# Antibody recognition of a strand and its flanking loops in a DUF4176 protein

The surface covered by this antibody Fv consisted of a short strand, basic at one end and hydrophobic at the other, together with nearby loops and the edge of a helix. It belonged to a DUF4176 domain-containing protein from Clostridium.

Target sequence: MVKLLPLGSVVIIDTEKSEKILIVGRLVRKDIDSNVFDYCGVRAPLGLNGEELVMFNHEDVKRLMFVGFQDEDELVYSATITKQREDVKKNNTKY

Starting design: VH: QVQLQESGPGLVKPSQTLSLTCSFSGFSLLIGVYEVGWIRQPSGKGLEWLAYIDGFDINGYNPSLKSRLTISKDTSKNQVSLKITSVTAADTAVYFCARTSDLNFDYWGQGTLVTVSS VL: DIQMTQSTSSLSASVGDRVTITCRASQRISNDLAWYQQKPGKAVKLLIYYASNLRSGVPSRFSGSGSGTDYTLTISSLQQEDFATYFCQQSYSTAYTFGQGTKLEIK

Predicted complex (target, then binder):
């Protein structure tokens, strides 16, 4: 079972570009007809500065640069979202 | 006190799988942004990074060895393991595990010698 | 892979000397560079991170400098306990790489 990163985490998803992505959403989709992505993020240090959100999955993460805030509320919610991800990935497991 | 200790077989025959275990204390992969990685050093030679893993199962492998390497963790036991398949004499080395903090290997184990020999 | 080159494999110096060890990256690494000390029978020790930041507990005679592709470790007044092998390491890419090492021998 894959534990998703907390909001506010910073990751690298492309080893060639070394571009940092700040995670701002989890279990998101572009529209009702598209697959669910594990994450959406913005490019650091730019932030929500007019660029489209970057959609990606946990398997796309190459390096974790910073772990976002983890309190009791996040720990409880993380367990919930981990189970929800498992259900969503069953629907998306067709390759 | 952060400590890491490698455990390995000492001697492995060619073509077999080398299995290594890093047991650590003084930190946990459940909290923080730590990685545990493996580095090896053949006799009289430099350091070669092999793999890392963190508490979110984000991992990386040395590209030249990726097909032969598998890193895994048991977070509840504070252990990280590395497997190297199809070993040859070129895999003879001292093997270290080490922790990263902010991508710097700030604590290392003492190393364990693995010899690949018939 | 980003190759890290330490052109000097061994160097000899006396106690009190100023010693400089060099490291060159095959591409720019944005100061994502660390220096390590390896002594026989002891765990490897992190000295310098982010090219120039001295780790807490490391003697102030150690310093790091450089940028782009060229980095140096300096020991301002060599001590007997500084006999060791020194490695640089880049963390700019997701594939960490180390220099070949420079063995410092005290005359």
């Amino acid at each position: 079972m894959v534990k998703l990163l907390p909001l506010g985490s910073v990751v690298i998803i492309d080893t060639e570009k070394s571009e940092k992505i700040l995670i701002v959403g989890r279990l998101v989709r572009k529209d009702i007809d598209s697959n669910v992505f594990d994450y959406c993020g913005v490019r650091a240090p730019l932030g929500l500065n007019g660029e489209e959100l970057v959609m990606f999955n946990h398997e796309d993460v190459k390096r974790l640069m910073f772990v976002g805030f983890q309190d009791e509320d996040e720990l409880v919610y993380s367990a919930t979202i981990t189970k929800q991800r498992e259900d969503v990935k069953k629907n998306n497991t067709k390759y | 006190q952060v400590q890491l200790q490698e455990s390995g077989p000492g001697l492995v025959k060619p073509s077999q799988t080398l299995s290594l275990t890093c047991s650590f204390s003084g930190f946990s992969l459940l909290i923080g942004v730590y990685e545990v990685g493996w580095i090896r050093q053949p006799s009289g030679k430099g350091l070669e990074w092999l793999a890392y893993i963190d508490g979110f199962d984000i991992n990386g492998y040395n590209p030249s060895l990726k097909s032969r390497l598998t890193i895994s963790k048991d977070t509840s036991k504070n252990q990280v393991s590395l497997k190297i398949t199809s070993v040859t004499a070129a895999d003879t080395a001292v093997y270290f595990c080490a922790r990263t903090s902010d991508l710097n290997f700030d604590y290392w184990g003492q190393g364990t010698l693995v010899t690949v020999s018939s | 892979d980003i190759q890290m080159t330490q052109s000097t494999s061994s160097l000899s110096a006396s106690v009190g000397d100023r010693v400089t060890i060099t490291c060159r990256a095959s591409q720019r690494i944005s100061n994502d560079l660390a220096w390590y000390q390896q002594k026989p029978g002891k765990a490897v020790k992190l000295l310098i991170y982010y090219a120039s930041n001295l780790r807490s507990g490391v003697p102030s005679r150690f310093s790091g400098s450089g940028s782009g592709t060229d980095y140096t470790l300096t020991i301002s007044s060599l001590q007997q306990e500084d006999f060791a092998t020194y490695f640089c390491q880049q963390s700019y890419s997701t594939a960490y790489t180390f220099g070949q090492g420079t063995k410092l021998e005290i005359k």

All structures and outcomes described here were computed, and none was verified by measurement. Residues are numbered sequentially along each chain rather than by an antibody scheme. Binder residues carry the label VH or VL, and unlabelled residues are the target's.

## CDR-L3 and the basic end of the strand

VL T94→E was evaluated for its effect on binding, and the prediction was unfavorable compared with the start. The threonine had rested against T15, K62 and R63, with a backbone hydrogen bond to R63. Glutamate might seem suited to two basic neighbors, but the mutant could not be placed reliably on the target. A compact side chain may have mattered more here than complementary charge.

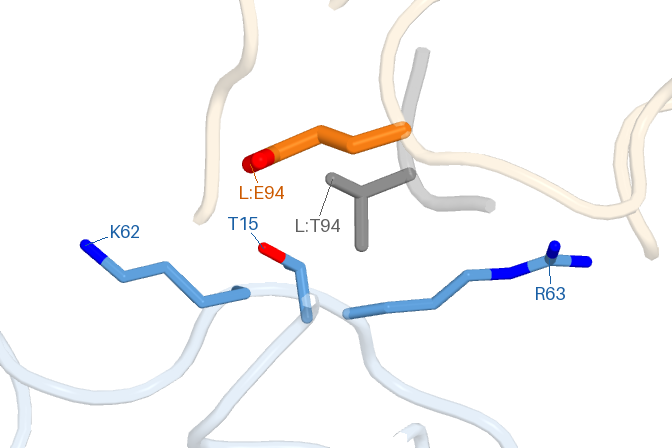
VL T94→E beside T15, K62 and R63, with the old side chain in gray, the new one in orange and target residues in blue. The close-ups each come from a single predicted structure, whose polar contacts are dashed; the text follows the consensus of the predictions, so the two can differ.

Predicted binding under VL Y96→W, also made from the start, was impaired. The tyrosine had lain against R63, a common pairing of aromatic ring and arginine. Tryptophan gave no dependable model of the complex, perhaps because its larger ring crowded the site.

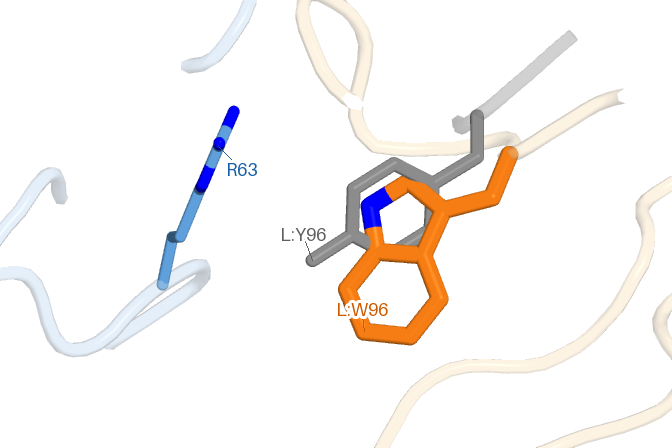
VL Y96→W next to the target's R63.

## The VH loops at the target's N-terminus

Together, VH L30→G and VH F56→Y made the Fv a stronger predicted binder. The leucine in CDR-H1 had only grazed K3, and glycine made no lasting contact. In CDR-H2, tyrosine kept the phenylalanine's packing against K3, L4, L5, P6 and L64 and its backbone hydrogen bond to H58, although contact with V67 was absent in this model.

Glycine may have relaxed its loop, or the hydroxyl may have suited the patch's polar rim, but the contacts did not explain the gain. Both mutations were carried forward in the best design so far.

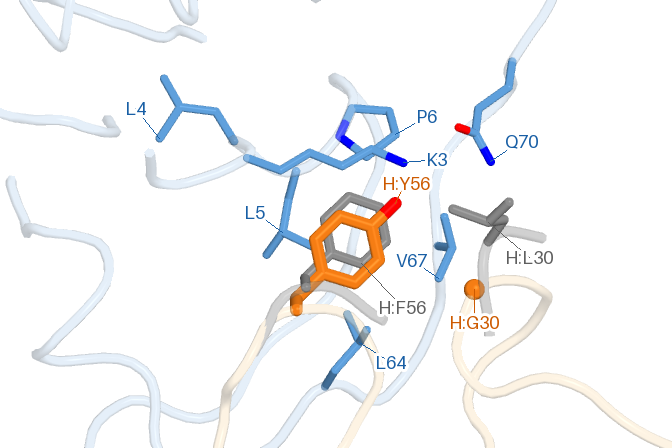
VH L30→G and VH F56→Y with K3, L4, L5, P6, L64, V67 and Q70.

## Around R63 and the flanking loops

For VL S91→R, the predicted outcome was a loss of affinity. This CDR-L3 serine had formed a backbone hydrogen bond to R63, and the mutant had no well-defined bound arrangement. A long, positive side chain so near a target arginine plausibly brought both crowding and repulsion.

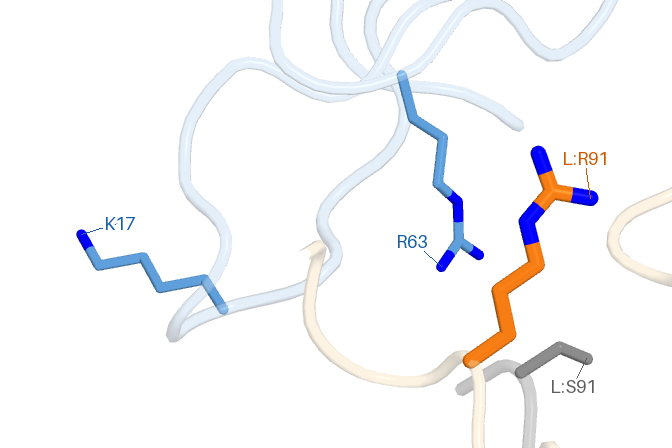
VL S91→R with the target's K17 and R63.

When VH E35→M was assessed, the computed verdict on binding was strongly unfavorable. The CDR-H1 glutamate had made a salt bridge with R63, which uncharged methionine cannot form. No trustworthy complex emerged, suggesting that the charge pair had helped anchor the Fv.

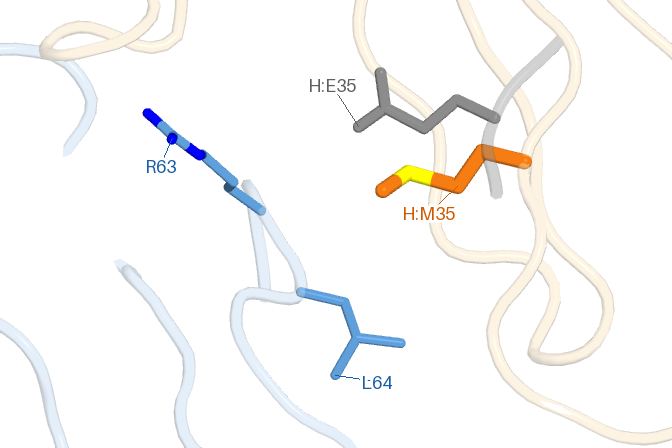
VH E35→M near R63 and L64.

Under VH Y56→F combined with VL D32→Y, modelled binding was severely impaired. The first mutation removed the hydroxyl from the ring covering K3 through P6 and L64. The second put a bulky ring in place of a CDR-L1 aspartate that then had no stable target contact. The pair left the docking uncertain, and the loss could not be assigned to either alone.

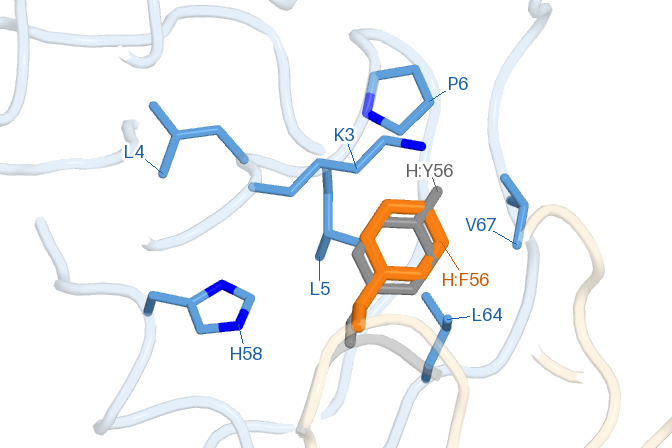
VH Y56→F among K3, L4, L5, P6, H58, L64 and V67.

VH E35→Y with VL Y92→H left a far weaker binder in the prediction. The glutamate's salt bridge to R63 was again removed, while the CDR-L3 tyrosine that had leaned on K17 became a smaller, more polar ring. New contacts could not be established. The result fitted a need for negative charge at VH 35, though the VL mutation may have contributed.

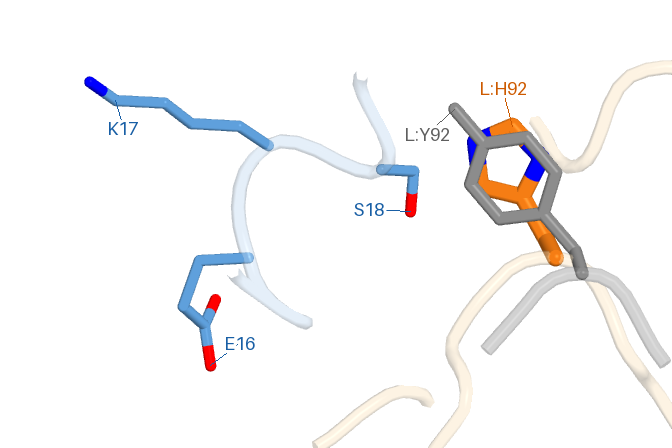
VL Y92→H alongside E16, K17 and S18.

For VL S93→K together with VL T94→Q, the forecast was a large loss of affinity. Both original residues had made backbone hydrogen bonds to R63, and the threonine had also touched T15 and K62. The mutant found no convincing position on the target. Longer side chains may have disturbed the loop, and lysine added positive charge beside an already basic stretch.

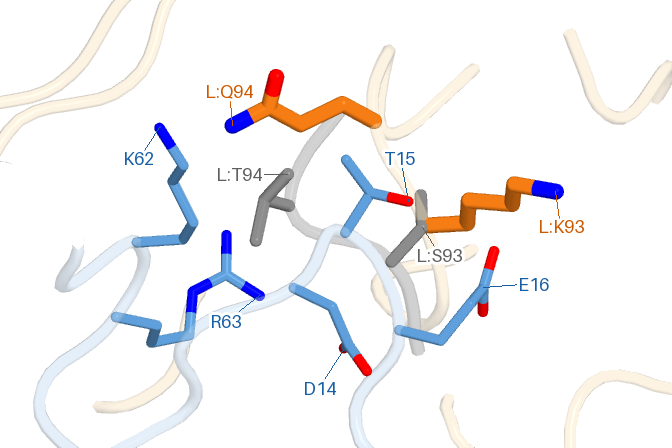
VL S93→K and VL T94→Q, laid onto the earlier design's pose, with D14, T15, E16, K62 and R63.

## The VH loops along the strand

VH V33→A was examined next, and the call on predicted binding was favorable. In CDR-H1, valine had contacted L64 and V67, whereas alanine lay against L64, M65 and F66. Elsewhere, VH D54 gained contact with L64 and VH I58 lost contact with R63. The smaller side chain may have let the hydrophobic part of the strand settle more comfortably. This became the best design so far.

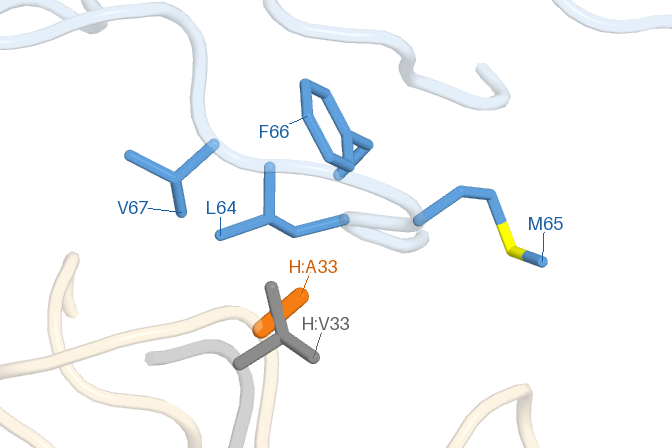
VH V33→A facing L64, M65, F66 and V67.

Binding under VH D102→S was expected to be impaired. The CDR-H3 aspartate had only brushed M65, and serine had no persistent target contact. So small a difference did not explain the result, although the negative charge might have supported the loop or complemented the basic surface nearby.

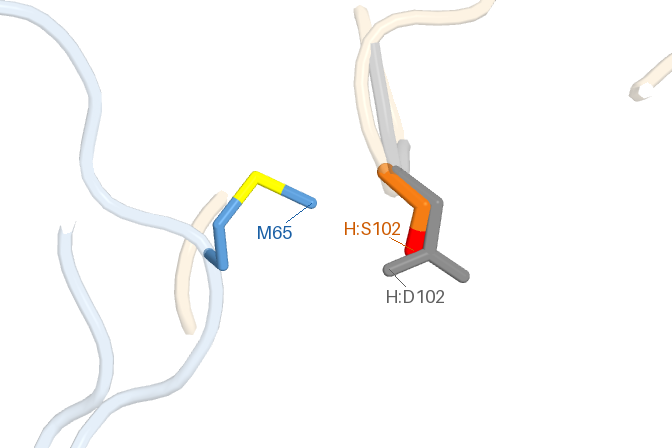
VH D102→S near the target's M65.

VH I58→L left the Fv a much weaker predicted binder. The CDR-H2 isoleucine had fitted against H58, V61, K62 and L64, while the leucine design could not be docked with confidence. The two residues share size and hydrophobicity but branch at different carbons, so this site probably selected for shape.

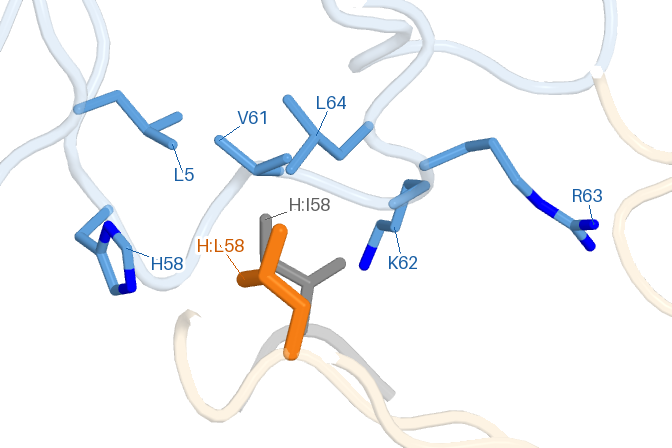
VH I58→L amid L5, H58, V61, K62, R63 and L64.

For VH G32→I, the prediction was essentially no change in affinity. Glycine and isoleucine alike only skimmed V67, suggesting that the added bulk found little to engage. Neighboring VH I31 gained a backbone hydrogen bond to Q70 without evident benefit, and the glycine was kept.

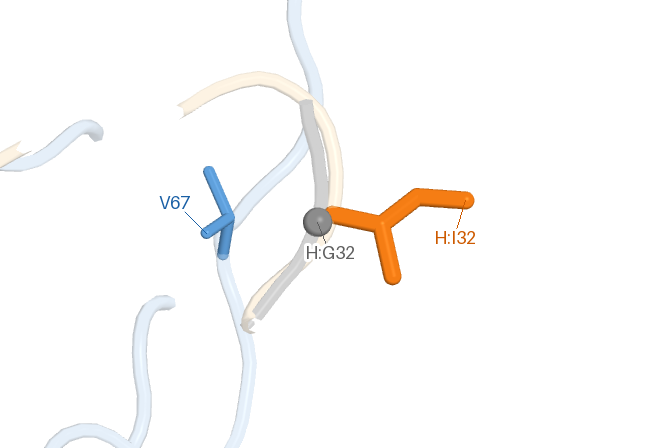
VH G32→I beside the target's V67.

VH Y52→W was evaluated, and its computed effect on binding was favorable. The CDR-H2 tyrosine had hydrogen-bonded to the backbone of K62, whereas tryptophan made only glancing contact with K62 and R63. VH I31 gained a backbone hydrogen bond to Q70, but packing was lost between VH A33 and M65, VH D54 and L64, and VL T94 and T15.

These contacts did not readily account for the gain, especially as the Q70 bond had also appeared in the preceding, neutral design. The tryptophan was carried into the best design so far.

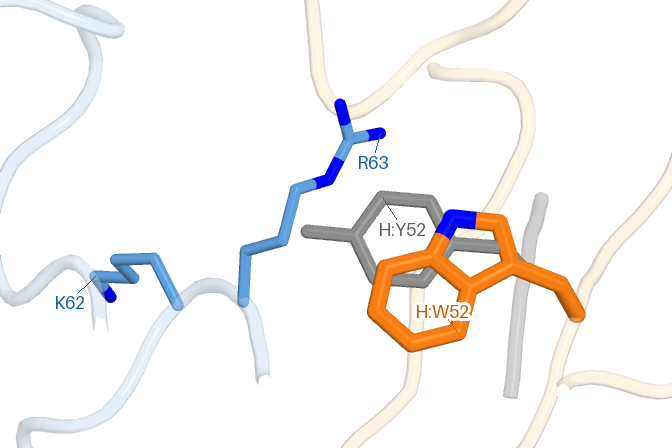
VH Y52→W with K62 and R63.

## CDR-H3 and the CDR-H1 rim

With VH G30→Y and VH L103→V together, predicted binding was greatly impaired. The glycine had lightly touched V67 and Q70, and the CDR-H3 leucine had packed against R63 and M65. No reliable bound structure was obtained. Tyrosine may have crowded CDR-H1, or valine may have fallen short of the strand, but the effects were not separated.

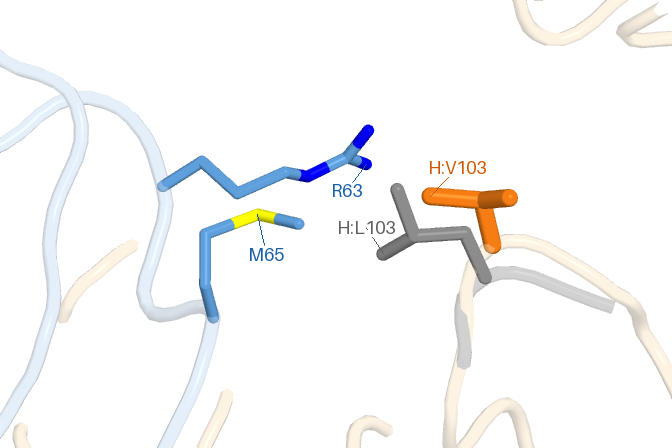
VH L103→V opposite R63 and M65.

VH I31→N yielded a weaker binder in the model. Asparagine retained the backbone hydrogen bond to Q70 and added a hydrogen bond to K3. VH G30 also gained a backbone hydrogen bond to K3, while VH Y56 lost contact with V67. Exposed polar bonds compete with water, and these may not have repaid the lost hydrophobic packing.

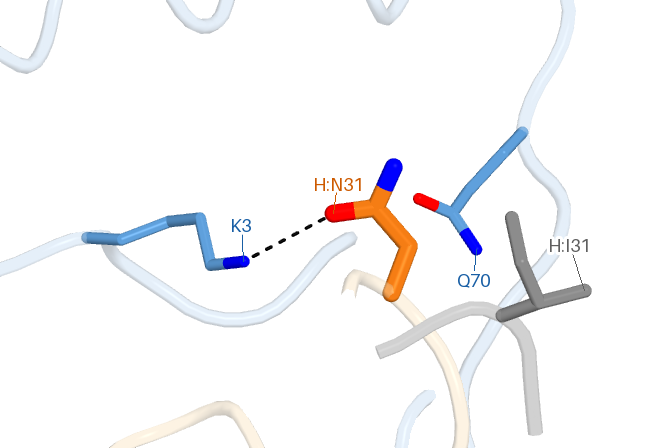
VH I31→N with the target's K3 and Q70.

## The interface as a whole

The best design overall carried VH L30→G, V33→A, Y52→W and F56→Y, with VL unchanged. It was predicted to bind far better than the start, and its interface was modelled with moderate confidence.

Final design: VH: QVQLQESGPGLVKPSQTLSLTCSFSGFSLGIGAYEVGWIRQPSGKGLEWLAWIDGYDINGYNPSLKSRLTISKDTSKNQVSLKITSVTAADTAVYFCARTSDLNFDYWGQGTLVTVSS VL: DIQMTQSTSSLSASVGDRVTITCRASQRISNDLAWYQQKPGKAVKLLIYYASNLRSGVPSRFSGSGSGTDYTLTISSLQQEDFATYFCQQSYSTAYTFGQGTKLEIK

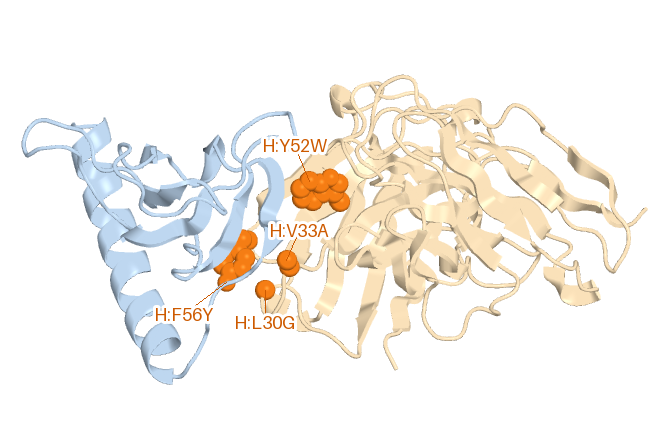
The final complex, with the target in pale blue, the binder in pale orange and side chains that differ from the start as orange spheres.

At the basic end of the strand, the predictions favored enclosing R63: serines at VL 91 and 93 for backbone hydrogen bonds, a compact threonine at VL 94, tyrosine over tryptophan at VL 96, and leucine at VH 103 spanning R63 and M65. They also favored glutamate at VH 35, although its earlier salt bridge was not among the final model's main contacts. In that model, VL D32 formed a salt bridge with K17.

Across the hydrophobic part of the strand and the adjoining loops, the favored design had an aromatic ring at VH 56, a β-branched isoleucine at VH 58, a small alanine at VH 33 and isoleucine at VH 31. Tryptophan was preferred at VH 52, for reasons the contacts left open. The predictions argued against adding bulk or positive charge to CDR-L3 near R63, removing the acids at VH 35 or 102, and trading hydrophobic packing for extra hydrogen bonds at the rim.